Side-chain swaps in a minibinder against ribonuclease VapC

The surface this binder covers on VapC, a bacterial ribonuclease, takes in parts of two helices, short stretches of strand and the loops beside them. It mixes positively charged arginines with hydrophobic leucine, proline and phenylalanine side chains. The binder is a helical miniprotein of 82 residues.

Target sequence: MSDLLVDTDVLVDHLRGARRLDVAGRAASYSTITRCELFAGRATDEDRVRRLLAPFRELAVDRAVAERAGRIRRETGLRTPDALIAATAVEHGLALLTRNRAEFGRVAGLRMADLAGS

Starting binder sequence: NIEDLKLDPNSPETLELLKRIGIALLEAYKPESANPEGVERLIEELKNAKSVKEAAQIAEDAAEEAGEFEIAEWLHRQFGKQ

Folding the sequences together gives this model.
């Protein structure tokens, strides 16, 4: 099974109690873009966000990710944060766990992970 | 059945129980984690936690990460916001 890149909306849903965060049996990573988006929330509990992310691997936007994200944005019209997340998943060989499957489904080479309990 | 437990949310016994639950869950999750050093740091933070709110949040998130969804739901009902 492919390891996961967990998208922002999945973590937001977990923090709000709306949906389970089911990563069992798969190693999970997240992008620094996702950290940025979680910290941008109006009522963010920053200590809880730090604790939630601590067991996951953080992946930074490097040159390869940035260049691929530019191509993804050009080819699909995804906004830059989503294009960077998609590029991270592709560059690292990770399956993307997201609620936004229709938007990301347009990205060539991106694998989509199944959401459990939906 | 964990769902039948009632806990005093202000007692030191509740804090200690939450620490034990959270540590056990984090230790179970650690071999599957992509960041086991981060898991170890979180275990240490939990050992030093002084509030039930903190310990409960750590334990709830650890339960979900470990796939223990009944425990996670119970923690949310007992100690969760809203």
């Amino acid at each position: 099974m492919s390891d996961l890149l967990v998208d922002t909306d999945v973590l937001v849903d977990h923090l709000r109690g709306a949906r389970r965060l089911d990563v069992a049996g798969r190693a999970a990573s997240y992008s620094t873009i996702t950290r940025c988006e979680l910290f941008a929330g109006r009522a963010t509990d920053e200590d809880r966000v730090r604790r939630l992310l601590a067991p996951f691997r953080e992946l930074a936007v490097d040159r390869a990710v940035a260049e691929r994200a530019g191509r993804i944005r050009r080819e699909t019209g995804l906004r830059t944060p989503d294009a960077l997340i998609a590029a991270t998943a592709v560059e690292h060989g990770l399956a993307l766990l997201t609620r936004n499957r229709a938007e990301f489904g347009r990205v060539a080479g991106l694998r989509m992970a199944d959401l459990a309990g939906s | 059945n964990i769902e039948d437990l009632k806990l005093d949310p202000n007692s030191p016994e509740t804090l200690e129980l939450l620490k034990r639950i959270g540590i056990a869950l984090l230790e179970a999750y650690k071999p599957e984690s992509a960041n086991p050093e981060g898991v170890e740091r979180l275990i240490e933070e939990l050992k030093n936690a002084k509030s039930v709110k903190e310990a409960a949040q750590i334990a709830e998130d650890a339960a979900e990460e470990a796939g223990e969804f009944e425990i996670a739901e119970w923690l949310h009902r007992q100690f969760g916001k809203q």

All structures and outcomes here are computed predictions, so real binding may differ. Each variant is compared with the reference, meaning the best design so far, and its swaps are carried forward only if it improves on that design.

The first variant is D61V, in the binder's third helix, where the aspartate hydrogen-bonds to target H14, forms a salt bridge with R48 and rests against L52. What D61V does, basically, is leave predicted binding as it was. Valine gives up those contacts and leans on target R51, so nonpolar contact may make up for the lost polar bonds. The starting design remains the reference.

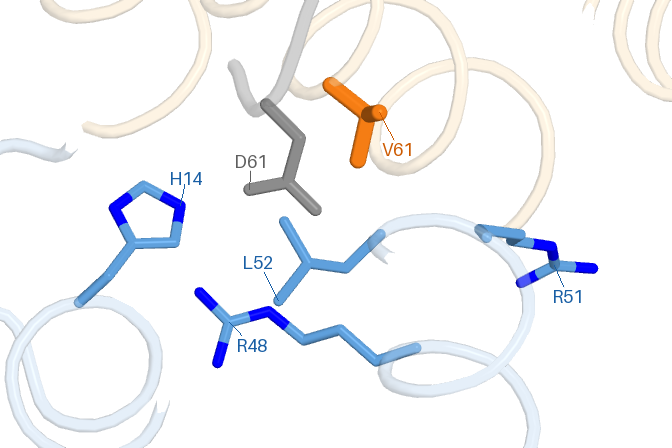
D61V beside target H14, R48, R51 and L52, with the old side chain gray, the new one orange and the target's residues blue. Here and below, any dashes link polar atoms that lie close in one sampled model; the text counts only contacts that most of the models share.

Q57D changes a glutamine one turn earlier, which lies against target R48 and hydrogen-bonds to R51. According to the prediction, Q57D makes the binder worse at holding the target. The binder cannot be placed reliably, so its new contacts are unknown. An acid near arginines sounds attractive, but aspartate may be too short to lie where glutamine does.

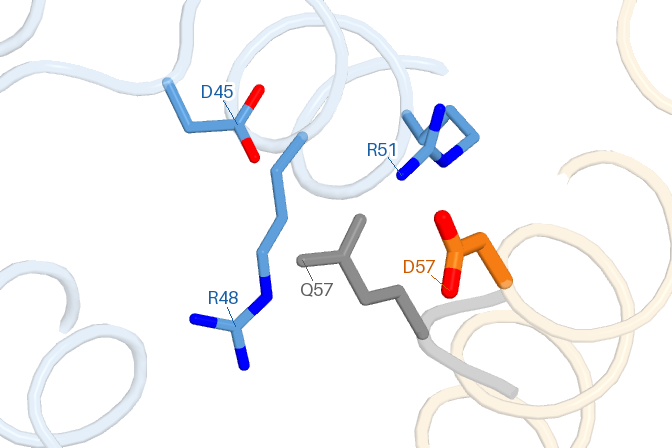
Q57D with target D45, R48 and R51.

Q57Y puts a ring at the same site by target R48 and R51, and comes with K81D, at a binder loop residue with no lasting target contact. When the pair is modeled, the complex is destabilized. No dependable arrangement emerges. Tyrosine may be too bulky here, but its effect cannot be separated from that of K81D.

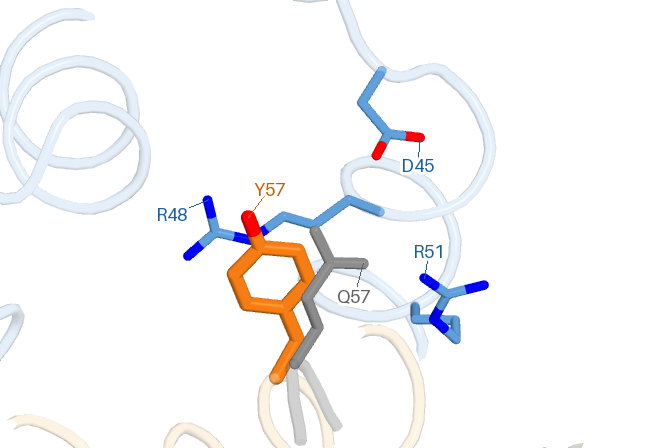
Q57Y with target D45, R48 and R51.

L42Q replaces a leucine in the binder's second helix that sits against target R51 and P55. In this variant, predicted recognition of the target is far poorer than in the reference. The binder's position is uncertain, but a polar amide is probably a poor partner for a proline ring and the hydrocarbon stem of an arginine.

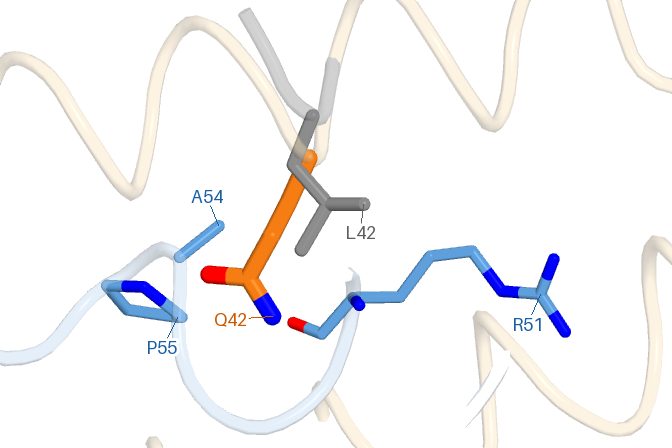
L42Q laid onto the earlier design's pose, with target R51, A54 and P55.

Q57M exchanges the glutamine next to target R48 and R51 for a flexible, nonpolar side chain of similar length. With this swap, predicted affinity falls. There is no trustworthy structure to read contacts from. Taken together, the variants at binder position 57 suggest that glutamine's combination of reach and polarity suits the site.

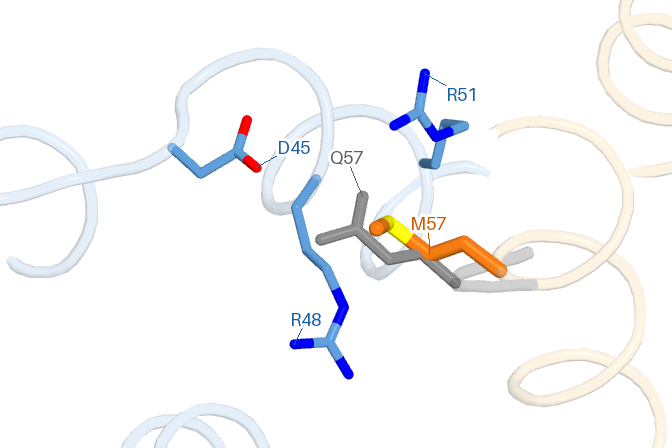
Q57M with target D45, R48 and R51.

V39E changes a second-helix valine that touches target P55, while E65R changes a third-helix glutamate that touches target F56. The variant carrying both is predicted to bind far worse, and its geometry is unresolved. Either a new charge against the proline or a positive charge near this arginine-rich surface could be responsible.

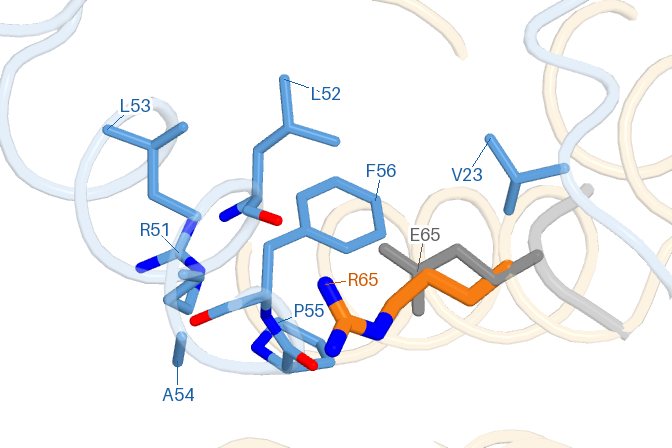
E65R laid onto the earlier design's pose, with target residues including V23, L52, P55 and F56.

L42F keeps the binder's contact point with target R51 and P55 hydrophobic but enlarges it. What L42F does is reduce predicted binding. With no reliable placement to inspect, the reason is an inference: the site may need leucine's shape as well as its nonpolar character.

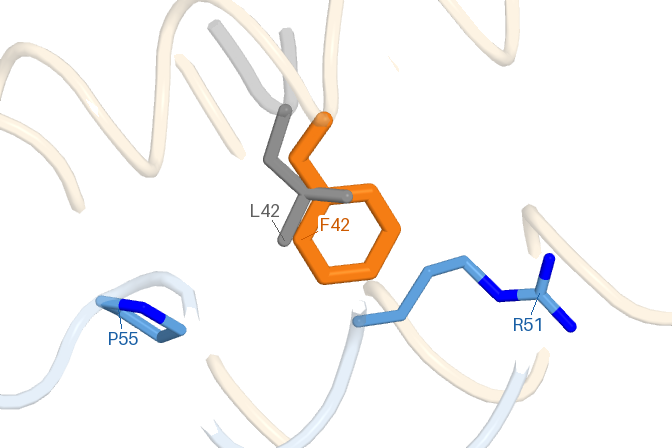
L42F with target R51 and P55.

E64D shortens a third-helix glutamate that lies against target H14 and hydrogen-bonds to both H14 and the backbone of L21. According to the prediction, E64D makes the binder far better at holding the target, and this variant becomes the reference. Aspartate loses those hydrogen bonds, touches H14 and R20, and forms a salt bridge with R20. Binder E60 also pairs with R20, binder F69 leaves it, and binder Y29 reaches target F56. The gain may come less from any one bond than from the interface settling differently once the glutamate is gone.

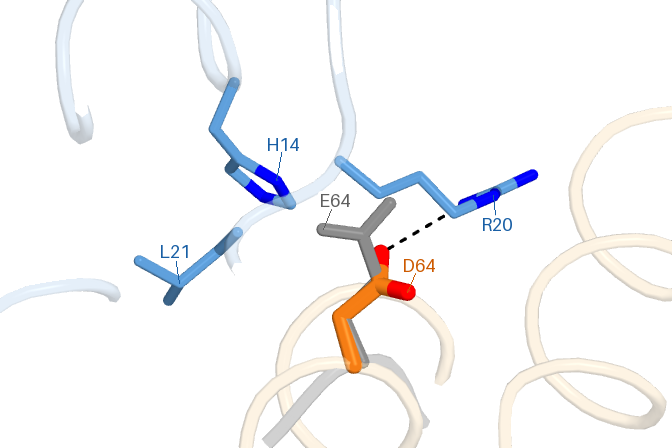
E64D with target H14, R20 and L21.

E54D and D61L both lie in the third helix. Binder E54 only grazes target R51, whereas D61 engages target H14, R48 and L52. When the two swaps are modeled, the complex is destabilized. D54 gains a salt bridge with R51, and L61 meets R51 and L52, but the polar bonds to H14 and R48 disappear. Despite some new contacts elsewhere, binder Y29 loses target G25, R26 and F56. Since valine is tolerated at position 61, this wider shift may matter more than the missing aspartate, though neither swap is tested alone.

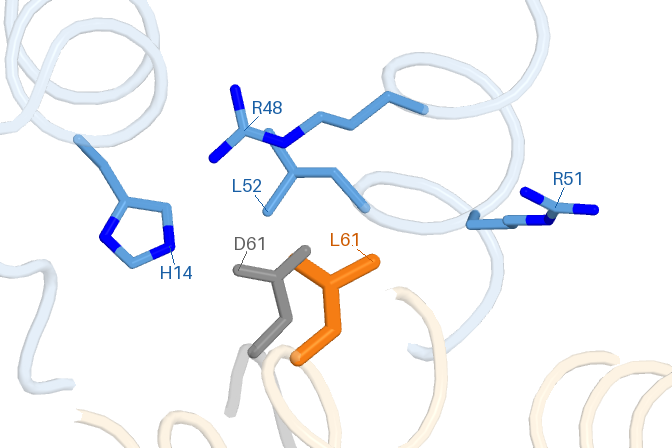
D61L with target H14, R48, R51 and L52.

S33F replaces a binder loop serine that hydrogen-bonds to the backbone of target P55. It comes with E65F, at a residue that touches target F56 and shares a backbone hydrogen bond with G25. In this variant, computed recognition of the target is far poorer than in the reference. Both rings reach P55 and F56, and F65 also meets L52, but those hydrogen bonds vanish and binder Y29 loses target G25, R26 and P55. Two rings may be crowding one patch, though the blame cannot be divided.

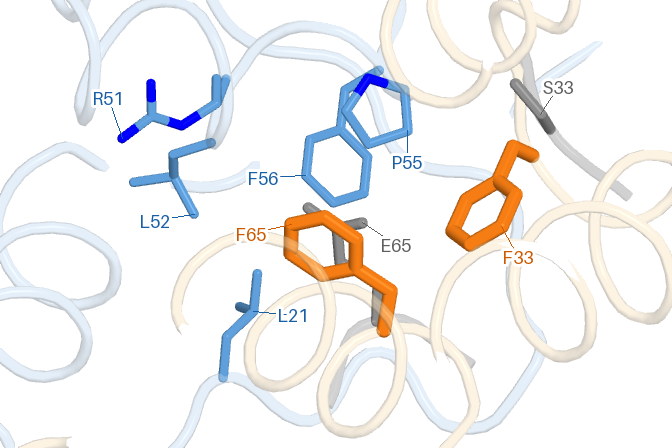
S33F and E65F with target L21, R51, L52, P55 and F56.

D64W puts tryptophan in place of the aspartate that touches target H14 and pairs with R20. With the binder modified this way, expected affinity holds about steady, and D64 stays. The ring contacts both target residues, while the salt bridges to R20 from binder positions 60, 64 and 73 are lost. Broad ring contact may compensate, which suggests that charge pairing is only one way to hold R20.

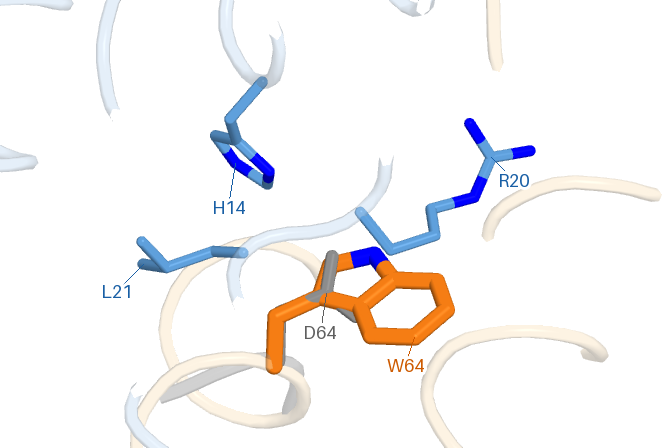
D64W with target H14, R20 and L21.

E32I changes a first-helix glutamate that skims target G25, R26 and A27, and A49I changes a binder loop alanine with no regular partner on the target. The variant is predicted to bind better, so both swaps join E64D in the reference. I32 settles against G25 and R26, while I49 only brushes R51. Binder E65 gains contact with target P55, and Q57 loses its hydrogen bond to R51. A closer fit at position 32 is a plausible cause, but neither swap can be credited separately.

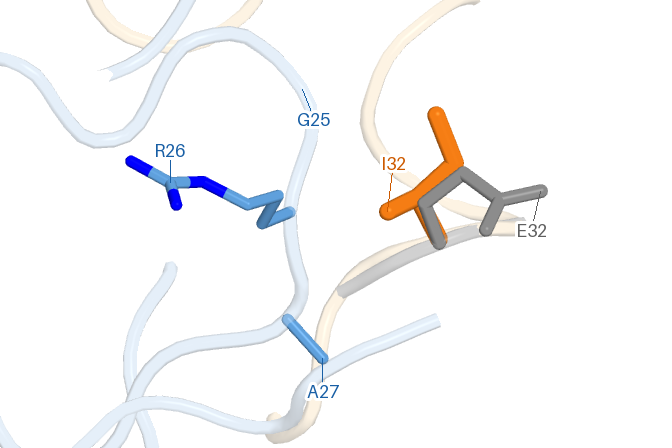
E32I with target G25, R26 and A27.

G38W adds a large side chain to the second helix, where glycine makes only glancing contact with target A54. Its basic effect is to reduce predicted binding sharply. The binder no longer takes up a well-defined position, probably because the helix passes too close to the target to leave room for tryptophan.

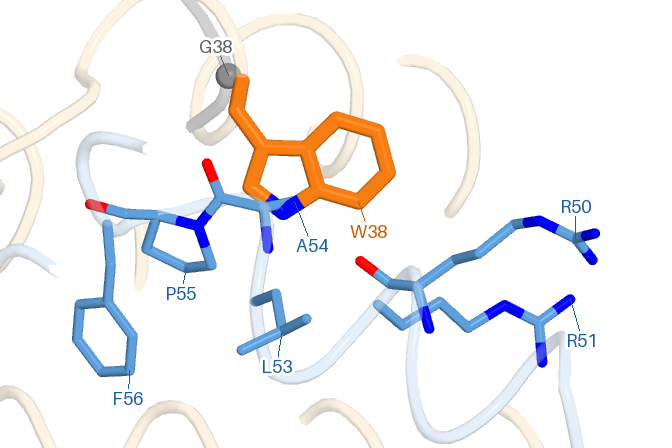
G38W laid onto the earlier design's pose, with target residues including R51, A54 and P55.

L42Y alters the leucine now resting on target R51, A54 and P55, and E73G removes a fourth-helix glutamate that pairs with target R20. According to the prediction, the two make the binder far worse at holding the target. Tyrosine keeps the leucine's neighbors, while glycine loses the salt bridge. A poorly fitting ring would agree with L42F, but the lost charge pair or glycine's tendency to loosen a helix could also contribute.

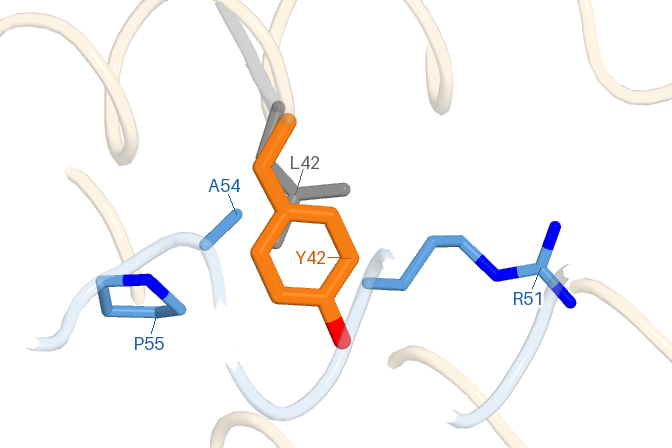
L42Y with target R51, A54 and P55.

R77S trims a fourth-helix arginine that has no persistent contact with the target. When R77S is modeled, the complex is about as stable as before, and the swap is not kept. Serine also stays clear of the target, which likely explains the result. A backbone hydrogen bond appears between binder D64 and target A24 without evident benefit.

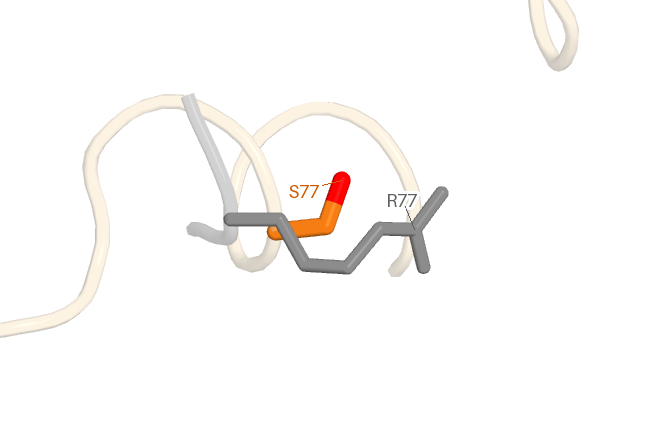
R77S, with no target residue close enough to be drawn.

E65Y replaces the glutamate that lies over target P55 and F56 and bonds through its backbone to G25. In the E65Y variant, predicted recognition of the target is improved over the reference, and the swap is carried forward. Tyrosine keeps those contacts, adds contact with target L52 and hydrogen-bonds to its backbone. The ring probably suits this hydrophobic patch while the hydroxyl finds a polar partner. Phenylalanine appears here only alongside S33F, so the hydroxyl's own worth is uncertain.

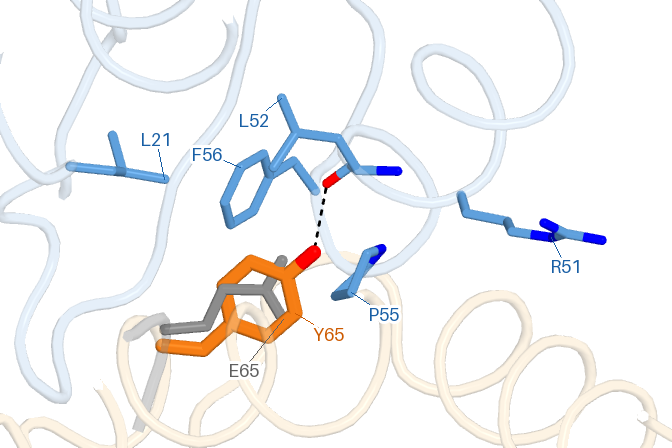
E65Y with target L21, R51, L52, P55 and F56.

E45I changes a second-helix glutamate that lies along target R51 and forms a salt bridge with it. With this swap, predicted affinity holds roughly steady, and the reference keeps E45. Isoleucine hardly reaches R51, binder L42 loses target A54, and binder D61 loses target L52. These losses do not explain the unchanged outcome, though the salt bridge appears dispensable.

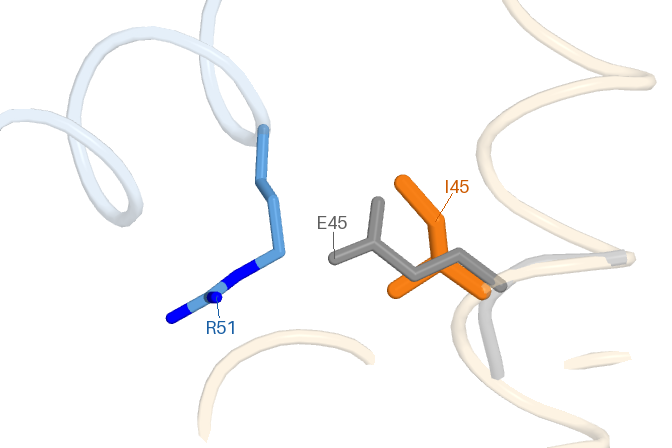
E45I with target R51.

The best design overall carries E32I, A49I, E64D and E65Y. It is predicted to bind far better than the start, and its interface is modeled with confidence.

Final binder sequence: NIEDLKLDPNSPETLELLKRIGIALLEAYKPISANPEGVERLIEELKNIKSVKEAAQIAEDAADYAGEFEIAEWLHRQFGKQ

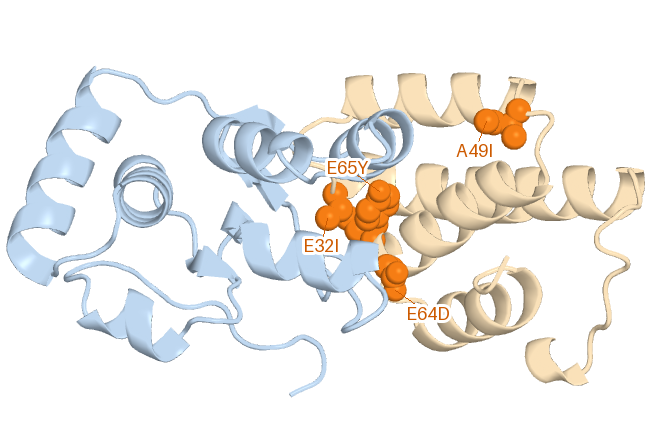
The whole final complex, with the target pale blue, the binder pale orange and the side chains that differ from the start as orange spheres.

The predictions favor a binder that covers target L52, A54, P55 and F56 with well-fitted hydrophobic side chains: leucine at binder position 42 and tyrosine at 65, supported by Y29 and V39. Small polar residues at 33 and 35 hydrogen-bond to the target's backbone there. Isoleucine at 32, favored together with isoleucine at 49, extends the contact along target G25 and R26.

Around this patch, the favored design meets the target's arginines mostly with acids. Binder E60, D64 and E73 surround R20, D61 pairs with R48, and E45 and E54 pair with R51. Some of these charges are negotiable, since valine at 61, isoleucine at 45 and tryptophan at 64 are each tolerated. Even so, position 64 does far better with aspartate than with glutamate, and position 57 does best with glutamine among the residues tried. The predictions argue against a polar or aromatic replacement for L42, a bulky residue at G38, and the combinations V39E with E65R, S33F with E65F, and E54D with D61L.